Scientist: One loop arginine stands out at this site, paired with two of the nanobody's aspartates at once. It belongs to our target, a pyridoxamine 5'-phosphate oxidase family protein from Actinophytocola sp.

The target sequence is: MIATRVTELGKRECWALLENSEIGRLSYTESAMPVVRAVPFEVDGSGIVVALRASTVRAGAFGRPTIVAFEAGEWARGRYRGWSVRLVGRALAVPDHRPARTSWTDGEPSLYVRVSADVLAGERVGPANDAHPLPRPRGG

The starting nanobody is: EVKLVESGGGLVQPGGSLRLSCAASGSKKKPLAMGWYRQTPGKQRDLVADIGLLGDTDYGDSVKGRFTISRDNTKNTVYLQMNSLKPEDTAVYYCYGRYSGGIEYWGQGTQVTVSS

Computed backbone of the complex, before any changes:
Amino acid sequence: MIATRVTELGKRECWALLENSEIGRLSYTESAMPVVRAVPFEVDGSGIVVALRASTVRAGAFGRPTIVAFEAGEWARGRYRGWSVRLVGRALAVPDHRPARTSWTDGEPSLYVRVSADVLAGERVGPANDAHPLPRPRGG
Amino acid sequence: EVKLVESGGGLVQPGGSLRLSCAASGSKKKPLAMGWYRQTPGKQRDLVADIGLLGDTDYGDSVKGRFTISRDNTKNTVYLQMNSLKPEDTAVYYCYGRYSGGIEYWGQGTQVTVSS
């Protein structure tokens, strides 16, 4: 087990990470079951737009605002460093959306879904001890 | 296509200093992390230092307190200030940048030689 330390991120830091990421995970309810799907996404205004594979969703999916969760995150190679940014918001299909660069690379049709950032939170995760001492002060 | 260009290596006496630079180009996205590994002949690459998009840093054990990594996100450039250099710091230093999805790009390497 790797001992870890969690540091909360501010909203500006969360958006900086999202703006420089391309793939996340969308969680929503389908037929009363929680579902998690990997999705390409981009930041759009004060929210995000995700691309679902049209073949994987029911007809009329997200036709009205639906509460969903979204997460983007990675483990960095640098000594088990990682980050996670999460949002909870209302998802709504935007069938005439034209994303700048967000789509599935295999040419399969996408359902574009805008998700508002009603709740936005993020964290950095890293080693909890001084196995690799840093020149900066430590808070914990 | 993403390209990393390293500069700043060379020959220096023990106790001296060098500053390495590495600029990433070819993407509108910023690297989520940038850093340096080094390699001596017959050995694996070792982490020297890296720095995340938000300024979080990590250092290899043998360079802590002597090397400082920093990053200019407007230029997608990472810098490594190497002080109190020792002969065991002699190596090829490789810059790397990690982008979303775990995709990594590497520079061609720059030689640092610490010798009297």

Colleague: Every structure and outcome here is a computational prediction, not an assay result. Numbering runs sequentially along each chain, without an antibody scheme. Each candidate carries substitutions in the binder and is compared with the incumbent, the best design so far.

Scientist: What about D58N with G102S? D58, in CDR2, forms a salt bridge with target R79, while G102, in CDR3, only grazes target E74.

Colleague: The pair is expected to hurt greatly. N58 has no stable partner, S102 remains peripheral, and the binder shifts, losing the bridge from its D50 to target R81. Removing a negative charge beside these arginines is a plausible cause.

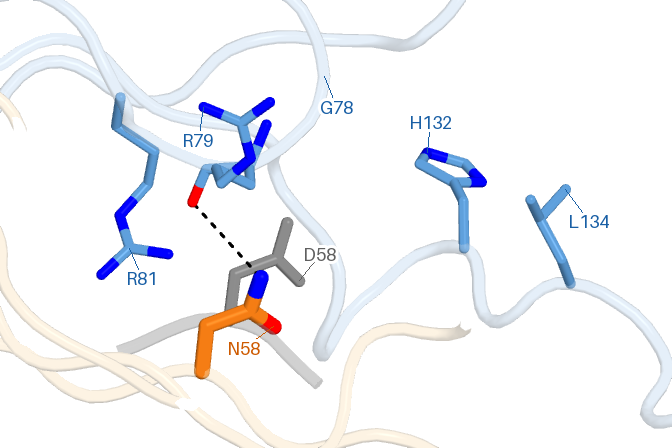
D58N near target R79 and R81, with the old side chain gray, the new one orange and target residues blue. Each close-up shows one of several predicted models, with close polar atoms joined by dashes; a bond that most other predictions lack is treated as absent in the text.

Scientist: And K29Q, A33W and G102N? In CDR1, K29 hydrogen-bonds to the backbone of target E19 and lies near positively charged target R101. A33 just reaches target R81, and G102 grazes target E74.

Colleague: This candidate outperforms in silico and becomes the incumbent. W33 rests against target E74, W75, A76 and W83, Q29 bonds to the backbone of target S21, and N102 makes little contact. The large indole probably covers surface that alanine leaves open, though no substitution can take the credit alone.

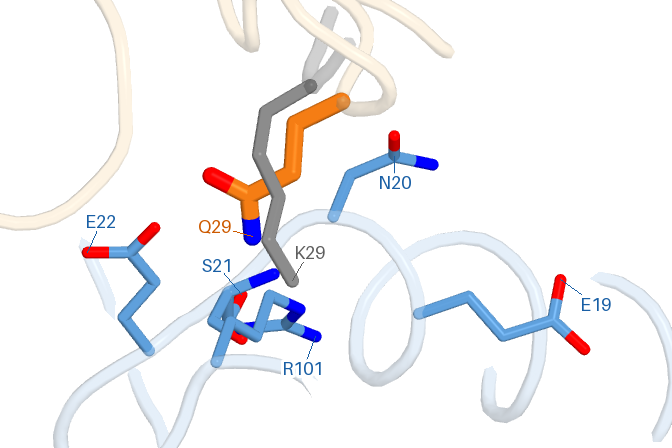
K29Q beside target E19, N20, S21, E22 and R101.

Scientist: How do K30V and D56E fare? K30, in CDR1, lies against target N20 and bonds to it through its own backbone. D56, in CDR2, bridges to target R81 and touches target R124.

Colleague: They are predicted to impair binding severely. V30 keeps the backbone bond but loses the packing, and E56 pairs with target R124 instead of R81. The acid's length may matter as well as its charge.

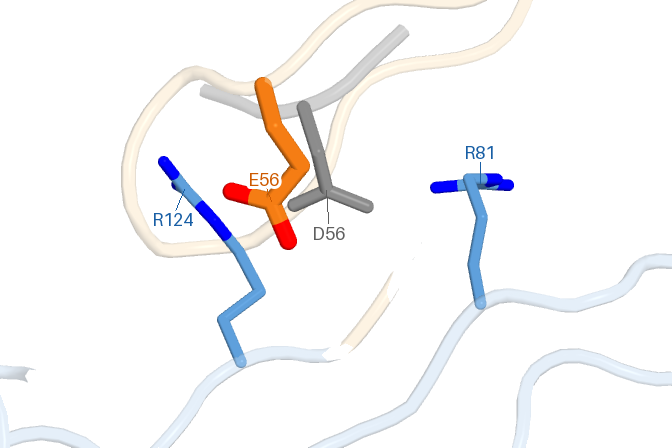
D56E with target R81 and R124.

Scientist: Suppose K30T alters that contact with target N20, while D50W replaces a CDR2 aspartate paired with target R81?

Colleague: That is predicted to be very harmful. No reliable binding arrangement emerges, so the new contacts are unknown. Tryptophan cannot supply the salt bridge, which may be part of the reason.

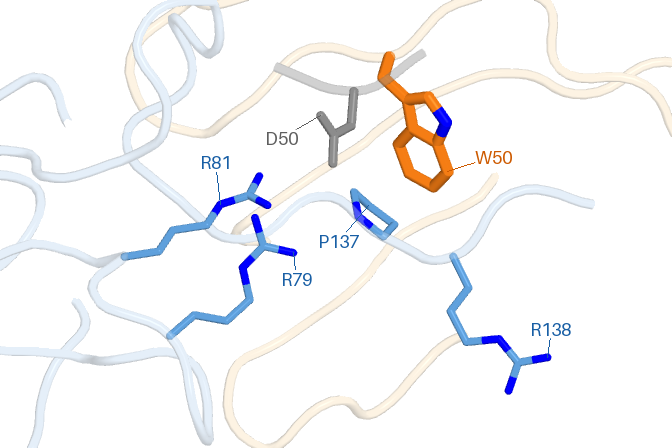
D50W near target R79 and R81.

Scientist: Take K28R, D50N and S100G. K28, in CDR1, skims target N20, and D50 pairs with target R81. S100, in CDR3, hydrogen-bonds to target E74 and the backbone of target E22.

Colleague: The candidate underperforms badly in silico and cannot be placed with confidence. Asparagine keeps aspartate's shape without its charge, and glycine removes serine's hydroxyl. Either loss could matter.

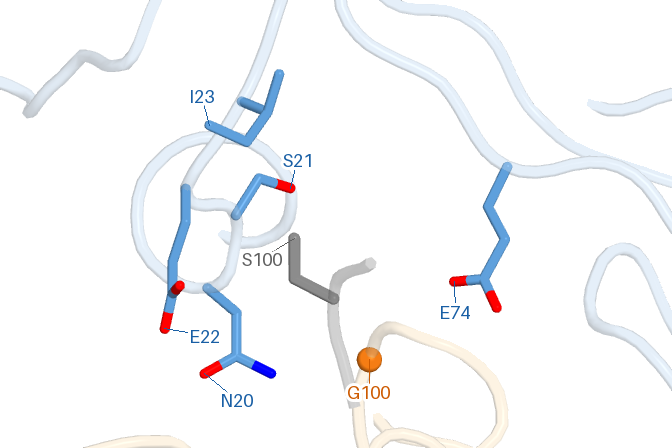
S100G beside target S21, E22 and E74.

Scientist: What of G101D and N102L in CDR3? The backbone of G101 bonds to target E74, and N102 brushes target E74 and W75.

Colleague: They are expected to hurt a great deal. The binder's position becomes uncertain, but an aspartate here could repel target E74 or restrict a loop that relies on glycine's flexibility.

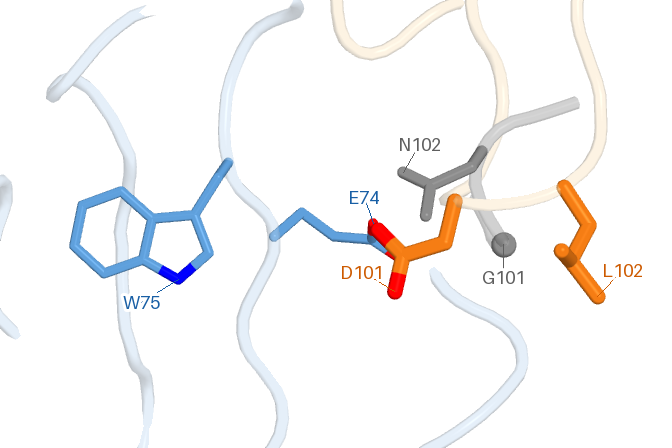
G101D and N102L, overlaid on the earlier design's pose, with target E74 and W75.

Scientist: And D50R with Y59P? D50 bridges to target R81, while Y59, also in CDR2, has no lasting target contact.

Colleague: Binding is predicted to be sharply impaired, with no dependable complex. The charge reversal would set arginine against arginine, and proline might also distort the binder's backbone.

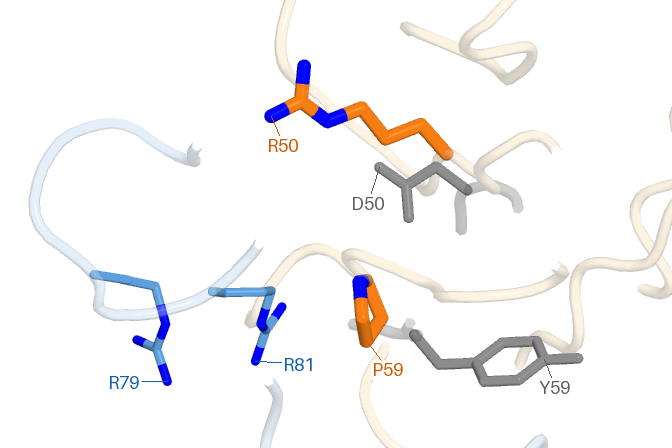
D50R and Y59P with target R79 and R81.

Scientist: Consider L54W, D56Y and S100Y. L54, in CDR2, nestles against target L9, E13 and L17. D56 pairs with target R81, and S100 bonds to target E22 and E74.

Colleague: Together they are predicted to be highly harmful. No convincing arrangement shows why, though three aromatic rings might crowd the interface, and one replaces a salt-bridging acid.

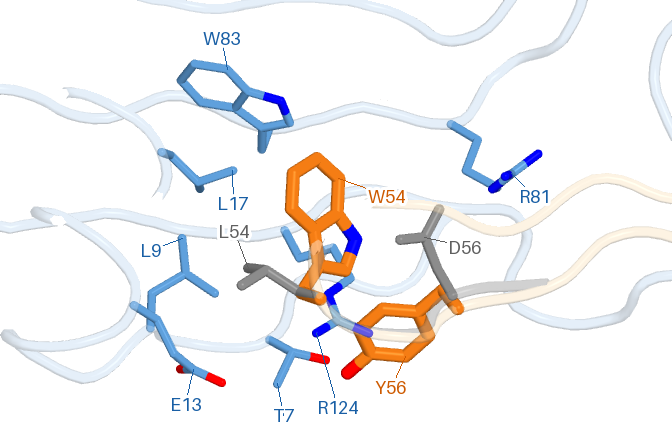
L54W and D56Y, overlaid on the earlier design's pose, near target L9, E13, L17, R81 and R124.

Scientist: What happens with Q29K and N102Y? Q29 touches target N20 and E22 and bonds to the backbone of target S21. N102 only brushes target E74 and W75.

Colleague: This is predicted to improve binding, so the incumbent now carries K29, W33 and Y102. The restored lysine bonds to the backbones of target E19 and S21. Y102 lies against target E74 and W75 and bonds to the latter's backbone, while the binder's framework L47 and W106 gain contacts with target R79 and R77, respectively. Tyrosine plausibly turns a marginal position into a useful one, although the lysine may contribute.

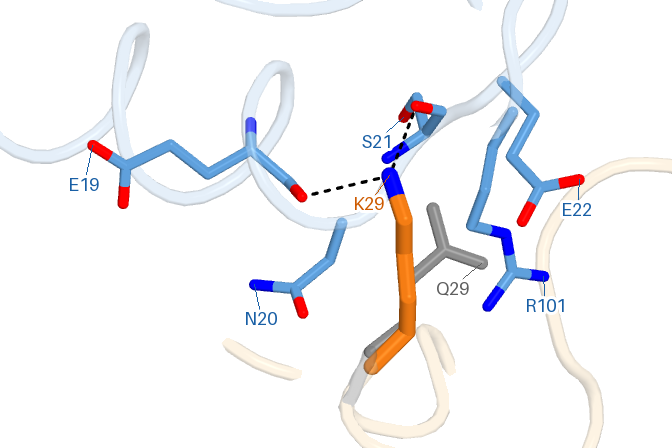
Q29K beside target E19, N20, S21, E22 and R101.

Scientist: From there, what about K29S and D58P? K29 makes those backbone bonds, and D58 now bridges to both target R79 and R81.

Colleague: This underperforms heavily in silico. S29 hardly reaches the target, and P58 touches target R81 with no charge to offer. The binder moves, and its W33 leaves target E74, W75 and W83. The lost polar contacts may help hold that ring in place.

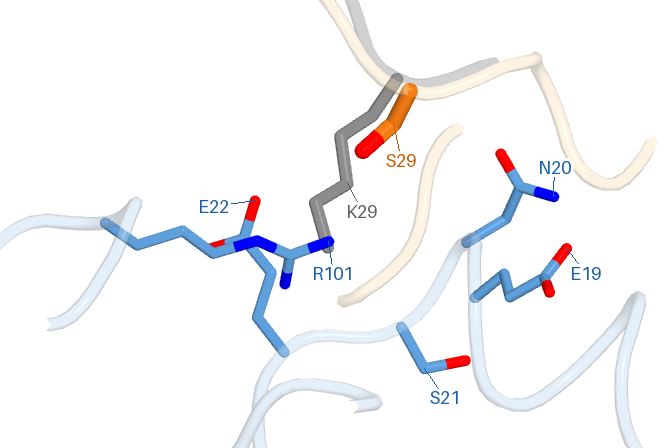
K29S near target E19, N20, S21, E22 and R101.

Scientist: How about L32D and E104A? L32, in CDR1, sits against target N20, E74 and W83. E104, in CDR3, forms a salt bridge with target R77.

Colleague: They are expected to hurt severely, and the complex is left unresolved. Burying an acid by target W83 and E74 is probably costly, and alanine cannot balance the arginine's charge.

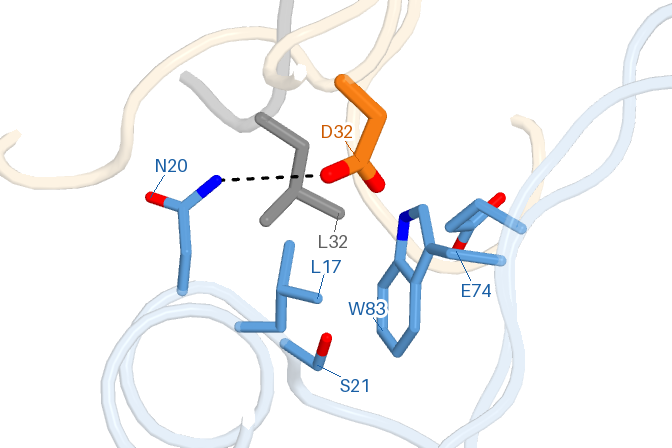
L32D with target N20, E74 and W83.

Scientist: And L32G and E104D at those same contacts, together with Y102R, replacing the ring against target E74 and W75?

Colleague: That combination is predicted to impair binding greatly, with no trustworthy placement. Glycine may leave a cavity, arginine gives up the aromatic ring, and the shorter acid may struggle to reach target R77.

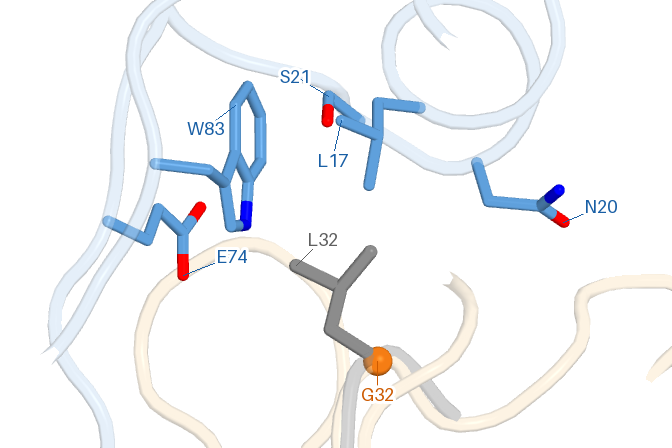
L32G, overlaid on the earlier design's pose, near target N20, E74 and W83.

Scientist: What do R98Y and S100T do? R98, in CDR3, bonds to the backbone of target W75 and lies against target R77 despite their like charges. S100 bonds to target E22 and E74.

Colleague: They are predicted to be very harmful. Y98 gains a hydrogen bond to target E74, but T100 loses serine's bonds, and the shifted binder's W33 parts from target E74 and W75. Those losses seem to outweigh any relief from repulsion.

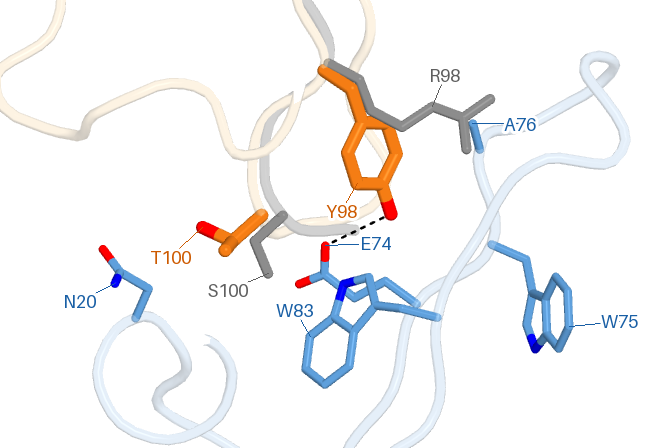
S100T and R98Y, with the old binder overlaid on the new pose, near target N20, E74 and W75.

Scientist: Suppose we pair L54W with D56F? L54 meets target L9, E13 and L17, and in this incumbent D56 bridges to target R81 and R124.

Colleague: The candidate underperforms by a wide margin in silico. The binder shifts, with W54 touching target E13 and A16 but neither leucine. F56 still lies against target R124, without salt bridges. Extra bulk apparently fails to replace the original fit and charge.

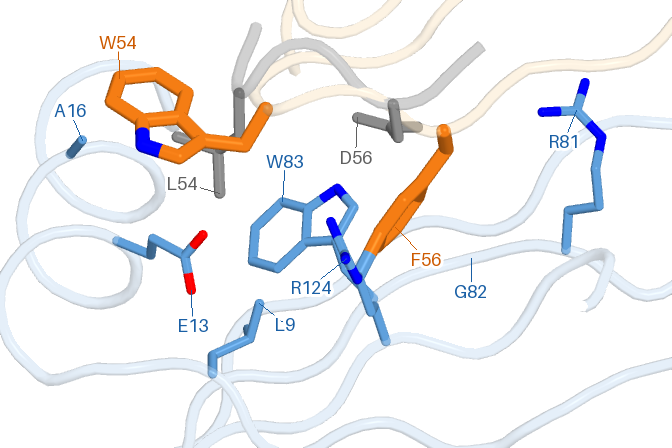
L54W and D56F among target L9, E13, A16, R81 and R124.

Scientist: And D56N with S100N? The aspartate holds those two target arginines, and the serine links target E22 and E74.

Colleague: These are expected to hurt substantially. N56 touches target R124 but loses both bridges, while N100 bonds to the backbones of target E22 and I23 and releases target E74. Either the missing charge or the redirected bonding could be responsible.

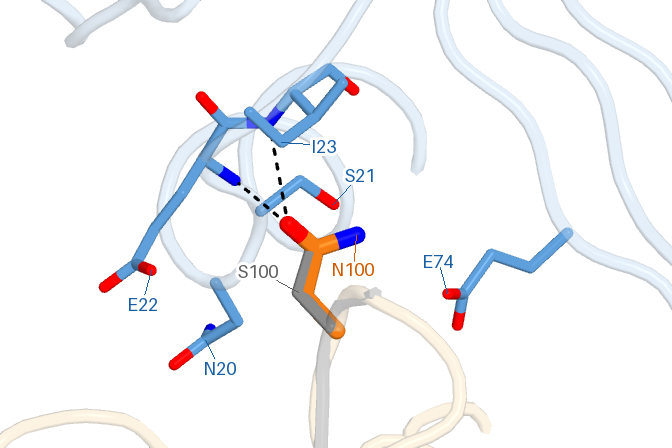
S100N beside target S21, E22, I23 and E74.

Scientist: What about D50L, Y59L and Y99K? D50 pairs with target R81, Y59 now skims target R79, and Y99, in CDR3, grazes target E74.

Colleague: They are predicted to impair binding strongly. K99 finds a salt bridge with target E22, but neither new leucine holds a target contact, and binder W33 loses target E74, W75 and W83. The new bridge appears too little compensation.

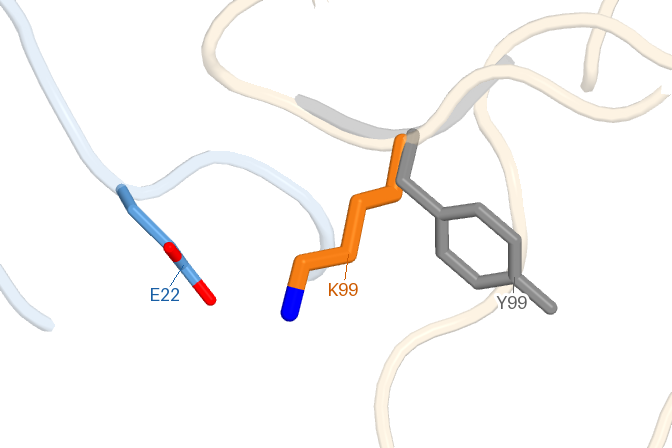
Y99K with target E22.

Scientist: How does L54W fare alongside E104Y? L54 rests on target L9, E13 and L17, and E104 pairs with target R77.

Colleague: The pair is predicted to be severely harmful. Without a credible complex, the contacts cannot explain it, though a poorly fitting ring and a lost salt bridge are both possible.

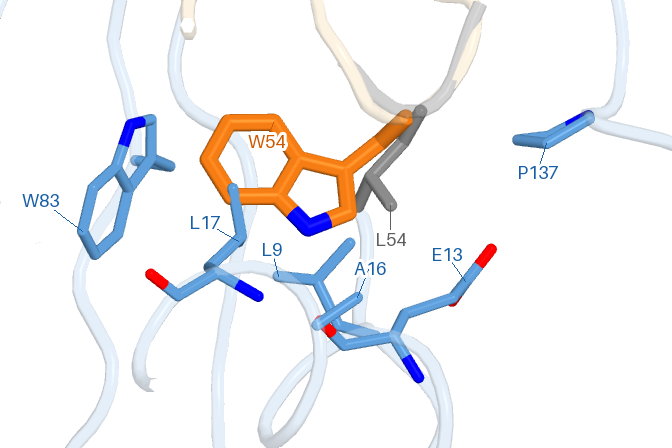
L54W, overlaid on the earlier design's pose, near target L9, E13, A16 and L17.

Scientist: And K30H, L54Y and D58E? K30 touches target N20, L54 covers the patch around target L9 and L17, and D58 bridges to target R79 and R81.

Colleague: This candidate underperforms drastically in silico, and its placement is unclear. Glutamate preserves the charge, so its added length or either new ring could be the difficulty.

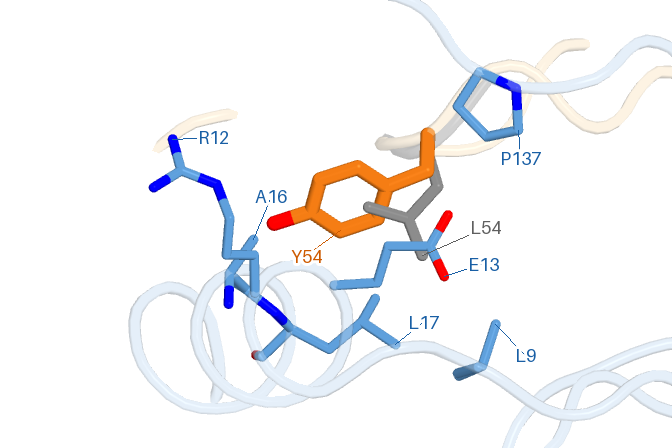
L54Y, overlaid on the earlier design's pose, near target L9, R12, E13 and L17.

Scientist: Which design comes out best overall?

Colleague: The incumbent carrying A33W and G102Y, with its position 29 back to lysine. It outperforms the starting nanobody in silico, and its interface is predicted with confidence.

Its sequence is: EVKLVESGGGLVQPGGSLRLSCAASGSKKKPLWMGWYRQTPGKQRDLVADIGLLGDTDYGDSVKGRFTISRDNTKNTVYLQMNSLKPEDTAVYYCYGRYSGYIEYWGQGTQVTVSS

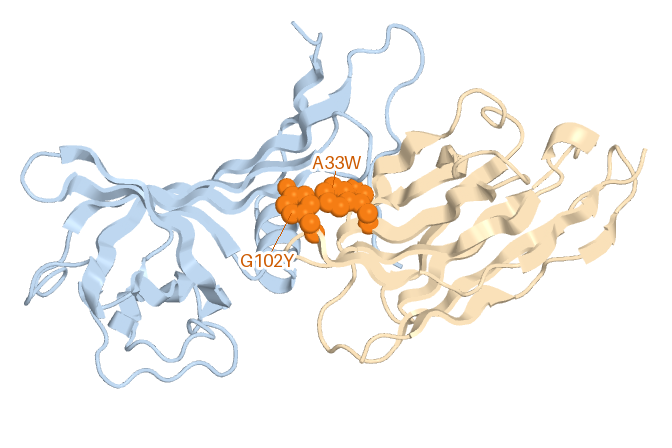
The whole final complex, with the target pale blue, the binder pale orange and side chains that differ from the start as orange spheres.

Scientist: So what does this target want from a binder?

Colleague: The predictions favor acids facing its arginines: binder D50, D56 and D58 around target R79, R81 and R124, and binder E104 at target R77. They also favor aromatic rings, binder W33 and Y102, against target E74 and W75. Leucines suit the neighboring surface, with binder L32 on target W83, and binder L53 and L54 around target L17. Binder K29 and K30 supply hydrogen bonds around target N20, while the binder's small S100 and G101 bond to target E74.

The substitutions come in groups, so individual roles remain inferences. Still, the predictions argue against neutralizing or resizing those acids, putting a bulky ring at binder position 54, stripping the leucine from position 32, or replacing the small residues at 100 and 101. They favor adding packing where the binder scarcely reaches the target, while keeping its acids paired with the arginines.